Target, a Nudix hydrolase domain-containing protein from Mesotoga (possibly a single domain of it): MKVEFYERCQIEDKKLMYAVVVSNYRGSWLFVRHKARTTWEIPGGRREYDEPIIETAHRELFEETGALKYVLTEVCDYSVTGDSPDYGRVYFAEIAELGQLPSFEIAARTLSTNLPDQMTYPDIQSQIFEKVLAIRERGHLF

Starting binder, a 113-residue nanobody (VHH): EVQLVESGGGVVQPGGSLRLSCVASRISSLYWMTAWYRQTPGNQRDWLATIIGGDITLYADSVKGRFTVSRDNAKNTVYLQMNSLRPEDTALYYCRDRRDHYWGQGTLVTVSS

Modelled complex:
């Protein structure tokens, strides 16, 4: 399964199905574990109803992490190649204030210096995480 | 049961102002998103504005600078302040809490000379 990256905001909003929010709190990276799973994920999720993708990013960030104050920056777009590509938008969240974990789909959250060992989507999300790190190190974002 | 009640609609002249209210009957939304939409007959609902946690606001380009969303946590109420109203703002206005899958009845805004 190949992940292809596009420049920031290159894909039309209406084509975007997912928002992925690579999140940092006090220098550590934030990952979440869904109630139905034993593995970790980057916060994010599927666009719902007729919301713009930026609202998906804010909604999923709050629902999955409990973040209360943060700066959200658009980083890049991505696709997962196959017969019918699904498009997503990658955001970076610099979290200033983290509240209680809301009572939705997430069982736990964790702070880590690196990707956790057991990721739900290891091929896709490792590439997304590394892309965000590379862009940040070049000084082009955040 | 979660129920959102929109109010504050009415008839106003172009250039006028209205403030809409969205009251949640049984849920504090301190940590939730509340969004405003509007709909004209035969069209999909258009997203207008969202408020998150009381501090973060988002606006559609069509209303940025004219509309302001705000929240009063003590009253469990979200407001949409609409200024410099135009005839094309005539619509049925809805609020929605993102935890809910329900739409309310809406409140009608008519902008006419």
């Amino acid at each position: 399964m190949k992940v292809e990256f596009y420049e920031r905001c290159q894909i039309e909003d209406k084509k975007l199905m997912y928002a992925v929010v690579v999140s940092n709190y006090r220098g550590s990276w934030l990952f979440v574990r869904h109630k139905a799973r034993t593995t970790w994920e980057i916060p994010g999720g599927r666009r719902e109803y007729d919301e713009p993708i930026i609202e998906t990013a804010h909604r999923e960030l709050f629902e999955e992490t409990g973040a209360l104050k943060y700066v959200l920056t658009e980083v890049c777009d991505y696709s997962v190649t196959g017969d019918s590509p699904d498009y997503g938008r990658v955001y970076f969240a610099e979290i200033a204030e983290l509240g209680q974990l809301p009572s939705f789909e997430i069982a736990a959250r964790t702070l880590s210096t690196n990707l956790p060992d057991q990721m739900t989507y290891p091929d896709i999300q490792s590439q997304i995480f590394e892309k965000v790190l590379a862009i940040r190190e070049r000084g082009h974002l955040f | 049961e979660v129920q959102l009640v929109e109010s504050g609609g009415g008839v106003v002249q172009p250039g006028g102002s209205l403030r809409l209210s969205c009251v949640a009957s049984r849920i504090s939304s301190l940590y939730w998103m509340t969004a405003w939409y509007r709909q004209t007959p035969g069209n999909q609902r258009d997203w207008l504005a969202t408020i998150i946690g009381g501090d973060i606001t988002l606006y559609a380009d069509s209303v940025k600078g004219r509309f302001t969303v705000s929240r009063d946590n003590a009253k469990n109420t979200v407001y949409l302040q609409m200024n410099s109203l135009r005839p094309e703002d005539t619509a049925l206005y809805y609020c929605r809490d993102r935890r809910d899958h329900y739409w309310g009845q809406g409140t009608l805004v008519t902008v006419s000379s």

The target site comprised helical residues I54, E55, H58, R59, F62 and E63, strand residues L68 to Y70, and loop residues E48 to P52 and F104. Numbering is sequential along each chain and follows no antibody scheme; residues are the binder's unless assigned to the target. All structures and binding effects were model predictions, which experiments might not reproduce.

## Design 1

T50→L, I56→F and L58→T altered CDR2, where T50 hydrogen-bonded to target E55, I56 lay against target Y70, and L58 met target H58. The design ranked lower than the start and had no reliable binding pose. Leucine cannot supply threonine's hydrogen bond, although any of the three substitutions could have been responsible.

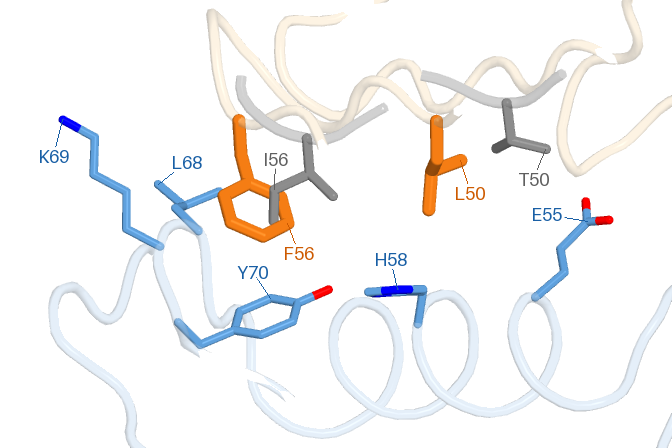
I56→F and T50→L near target E55, H58 and L68 to Y70, with old side chains gray, new ones orange and target residues blue. These views use one predicted model apiece and draw its polar contacts as dashes; the discussion ignores those that don't recur across predictions.

## Design 2

T50→K and I52→T replaced contacts with target E55 and H58, while D55→P changed a CDR2 residue with no steady partner. The predicted effect was strongly negative, and the pose was uncertain. Lysine complements glutamate in charge but may have been too long here.

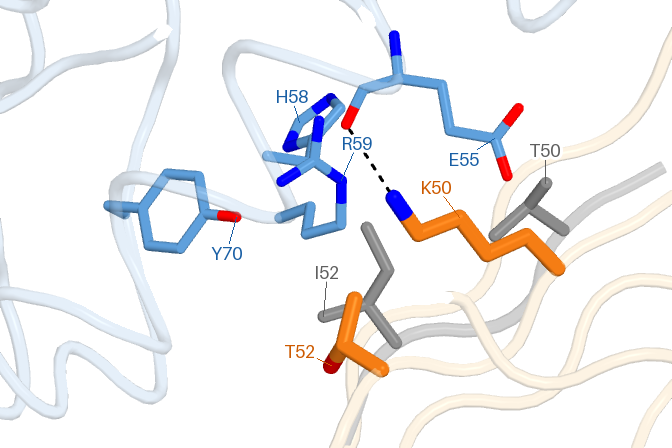
T50→K and I52→T with target E55, H58, R59 and Y70.

## Design 3

T50→R, at the hydrogen bond to target E55, accompanied D55→L and R99→D; R99, in CDR3, had rested on target F104. The design was far inferior by the score and could not be placed confidently. Aspartate beside a phenyl ring, with target E63 nearby, may have added to any cost at position 50.

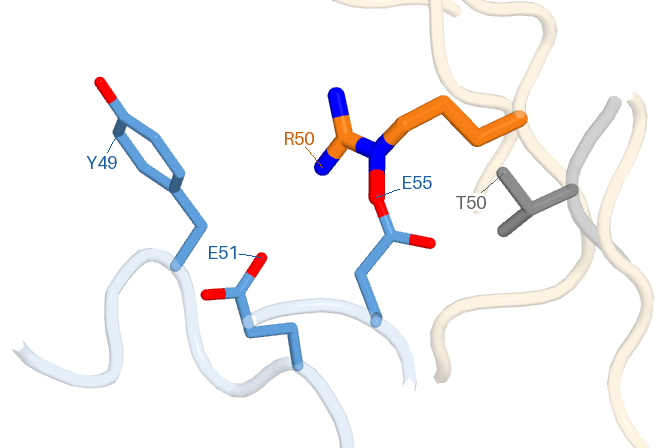
T50→R with target Y49, E51 and E55.

## Design 4

D55→P was combined with I56→L and R96→Y, where the old residues touched target Y70 and Y49, respectively. The set was predicted to impair binding, and no dependable pose emerged. Losing R96's charge near an acidic target loop was one possible cause.

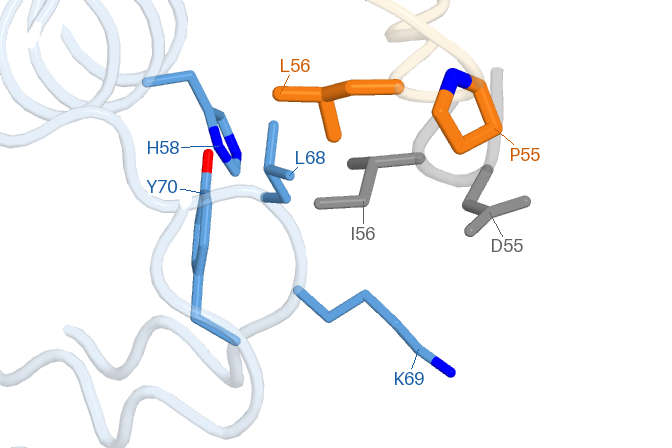
I56→L and D55→P with target H58, L68, K69 and Y70.

## Design 5

T50→Q and L58→T changed residues contacting target E55 and H58. This was a much poorer predicted binder, with an unresolved pose. Glutamine can donate hydrogen bonds, but its longer reach may not have reproduced threonine's geometry.

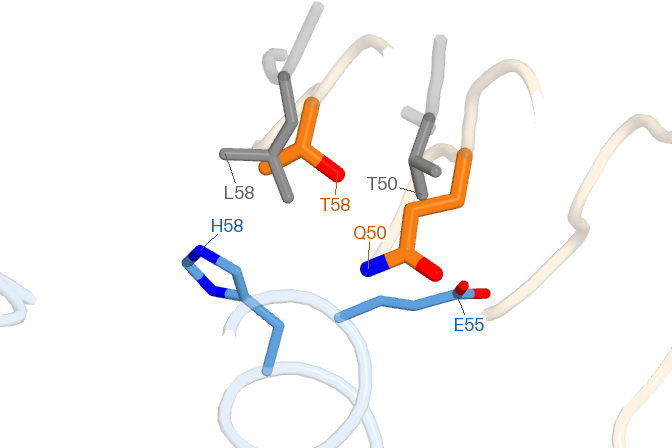
L58→T and T50→Q with target E55 and H58.

## Design 6

Y31→R replaced a CDR1 ring that lay against target F62 and L68. The design ranked lower, and its placement was uncertain. A long, charged side chain probably suited this hydrophobic patch poorly.

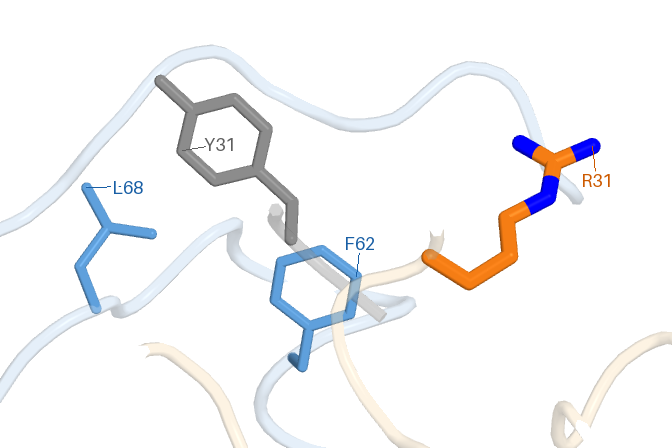
Y31→R laid onto the earlier pose, with target F62 and L68.

## Design 7

R96→W and H101→W changed two CDR3 residues touching target Y49, to which H101 also hydrogen-bonded. Binding was predicted to be greatly impaired, and no trustworthy pose was found. Two bulky indoles may have crowded the loop while removing useful polar groups.

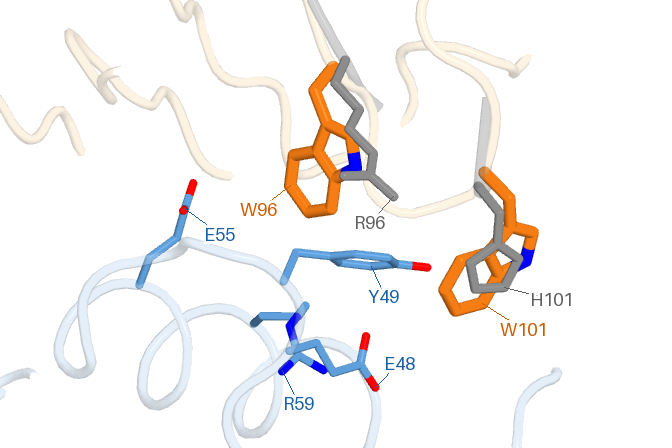
R96→W and H101→W laid onto the earlier pose, with target E48, Y49, E55 and R59.

## Design 8

Y31→L and I52→L altered the contacts with target F62 and L68 and with target H58, respectively. The design ranked far lower and lacked a well-defined pose. Both new side chains were hydrophobic, so shape may have mattered more than polarity.

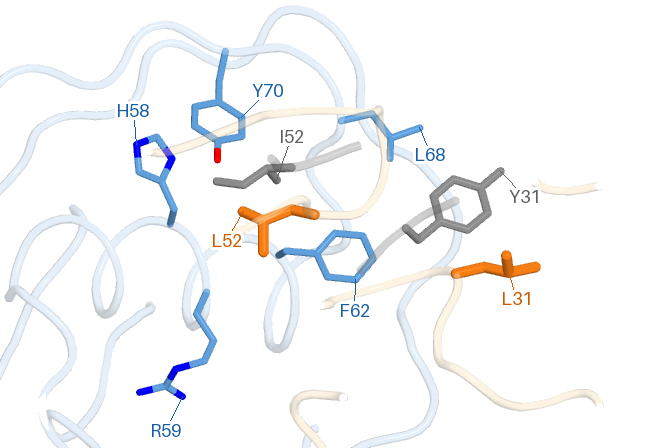
I52→L and Y31→L with target H58, R59, F62, L68 and Y70.

## Design 9

T50→R was tested alone, replacing the hydroxyl bonded to target E55. The predicted effect was large and negative, again without a credible pose. This substitution could therefore have accounted for design 3. Every replacement of T50 so far had been larger and lacked its hydroxyl, suggesting that a compact donor mattered more than opposite charge.

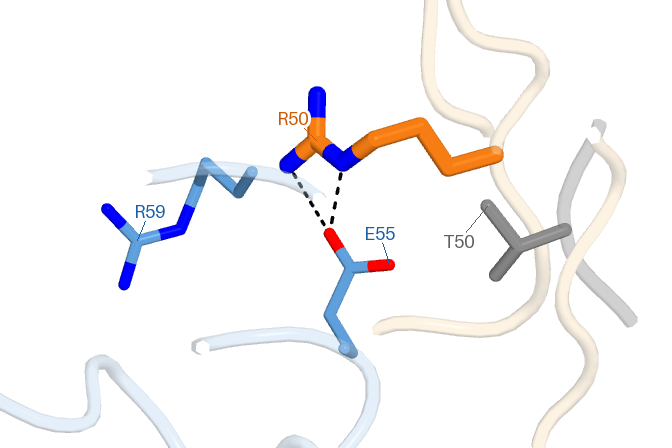
T50→R with target E55 and R59.

## Design 10

I56→L exchanged the residue against target Y70 for its isomer. The design was inferior by the score, and its pose was doubtful. With size and hydrophobicity preserved, isoleucine's branching near the backbone was the likely advantage.

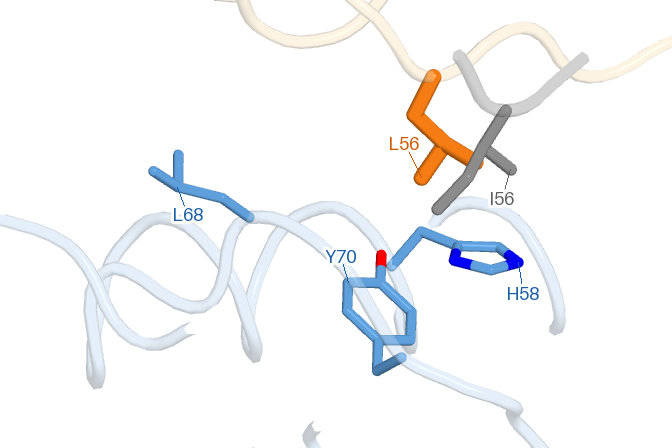
I56→L with target H58, L68 and Y70.

## Design 11

T50→I, L58→Q and R98→K changed residues touching target E55, H58 and R59, respectively. The result was a poorer predicted binder with no reliable placement, so the start remained the running best. Isoleucine kept threonine's branching but not its hydroxyl, a possible though unisolated cause.

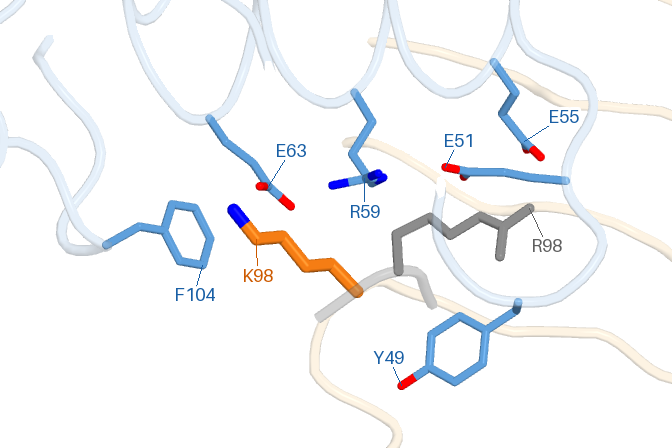
R98→K laid onto the earlier pose, with target Y49, E51, E55, R59, E63 and F104.

## Design 12

W32→K replaced a CDR1 ring resting on target F62, and D55→Y enlarged a residue without a steady contact. The pair ranked far lower and gave no convincing pose. Trading an aromatic surface for a charge may have disturbed the interface or CDR1 itself.

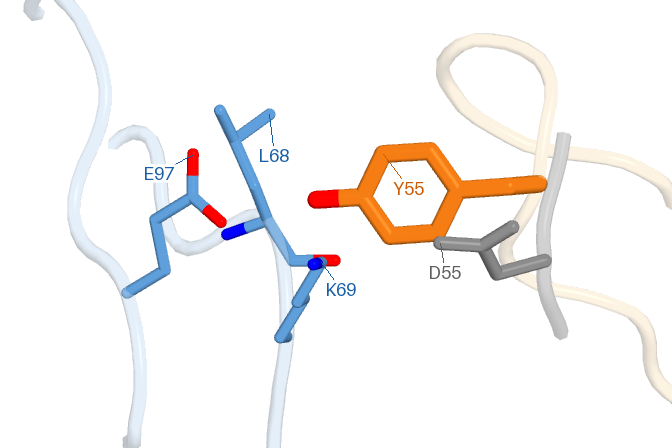
D55→Y with target L68, K69 and E97.

## Design 13

Y31→N and R98→K replaced residues lying against target F62 and L68 and against target R59, respectively. The pair was predicted to improve binding and became the running best. K98 formed salt bridges with target E51 and E55, and framework W47 gained a hydrogen bond to target E55. N31 made no steady contact, so the tyrosine's packing was dispensable here. The salt bridges offered a plausible explanation, but neither substitution was tested alone, and K98 had not rescued design 11.

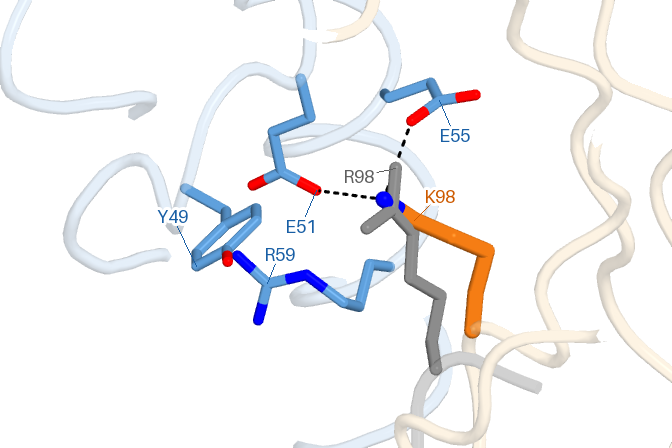
R98→K with target Y49, E51, E55 and R59.

## Design 14

R99→I changed a residue that only grazed target F104 in the running best. The design was far superior by the score and was carried forward. I99 nestled against both target F62 and F104. A compact hydrocarbon probably suited these two rings better than a flexible, charged arginine.

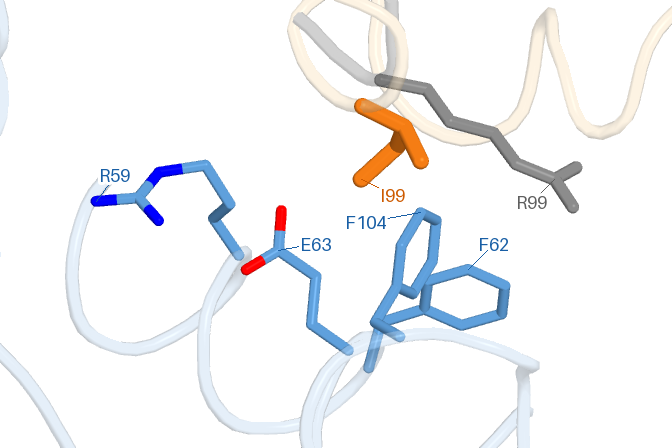
R99→I with target R59, F62, E63 and F104.

## Design 15

I52→T, G53→P and H101→K were introduced together. I52 had touched target H58, G53 had no steady partner, and H101 by then only brushed target E48 and E63. The design ranked higher and became the running best.

T52 kept the contact with target H58, P53 reached target F62, and K101 formed a salt bridge with target E48, although it lay near the like-charged target R59. The G54 backbone hydrogen-bonded to target K69, while L58 and I99 gained contacts with target H58 and E63, respectively. W32, I56 and L58 lost contacts with target L68, H58 and I54, respectively. The salt bridge and a stiffer CDR2 may both have helped, but their contributions could not be separated.

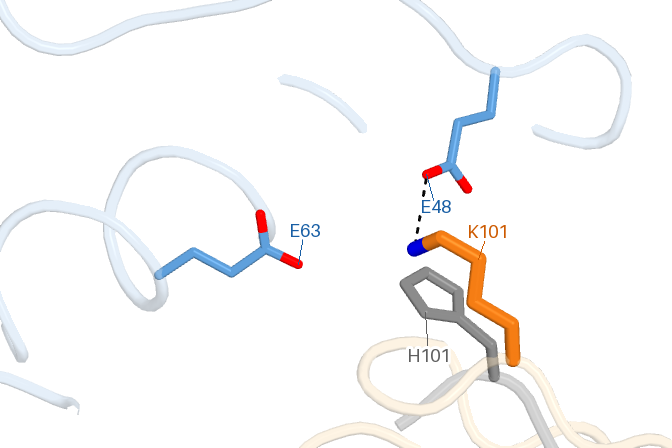
H101→K with target E48 and E63.

## Design 16

M33→L changed a CDR1 residue spanning target H58 and R59. The predicted effect was neutral, and M33 was retained. L33 touched only target R59, and I99 lost target F62, while L58 and K98 gained packing against target I54 and E51, respectively. These shifts may have offset each other.

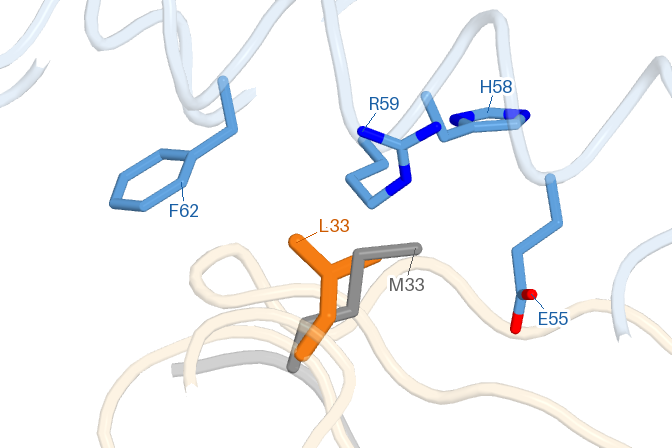
M33→L with target E55, H58, R59 and F62.

## Resulting binder and target preferences

Design 15 was the best overall, carrying Y31→N, I52→T, G53→P, R98→K, R99→I and H101→K. It ranked far above the start and had a confidently modelled interface.

Its sequence: EVQLVESGGGVVQPGGSLRLSCVASRISSLNWMTAWYRQTPGNQRDWLATITPGDITLYADSVKGRFTVSRDNAKNTVYLQMNSLRPEDTALYYCRDKIDKYWGQGTLVTVSS

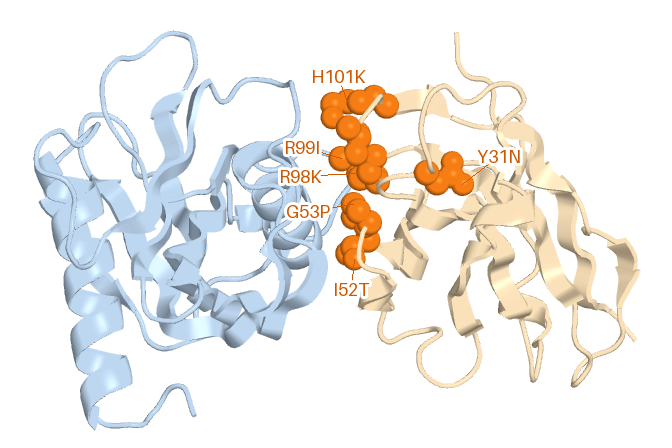
The final complex, with the target pale blue, the binder pale orange and side chains differing from the start as orange spheres.

The predictions favored positive side chains facing the target's acidic residues: R96 at target D50, K98 at target D50, E51 and E55, and K101 at target E48. Hydrogen bonds came from framework Y37 to target D50, from W47 and T50 to target E55, and from the G54 backbone to target K69. The target's rings favored modestly sized, mostly nonpolar partners: I99 against target F62 and F104, P53 against target F62, I56 against target Y70, and M33, T52 and L58 around target H58. Leucine was tolerated at position 33.

The clearest single-residue preferences were isoleucine over arginine at 99, threonine over arginine at 50, isoleucine over leucine at 56, and tyrosine over arginine at 31. The predictions also disfavored other replacements of T50, bulky aromatics at 96 and 101, and lysine at 32, although these were tested only in combinations. Positive charge appeared useful where it could reach a carboxylate without displacing a close-fitting contact.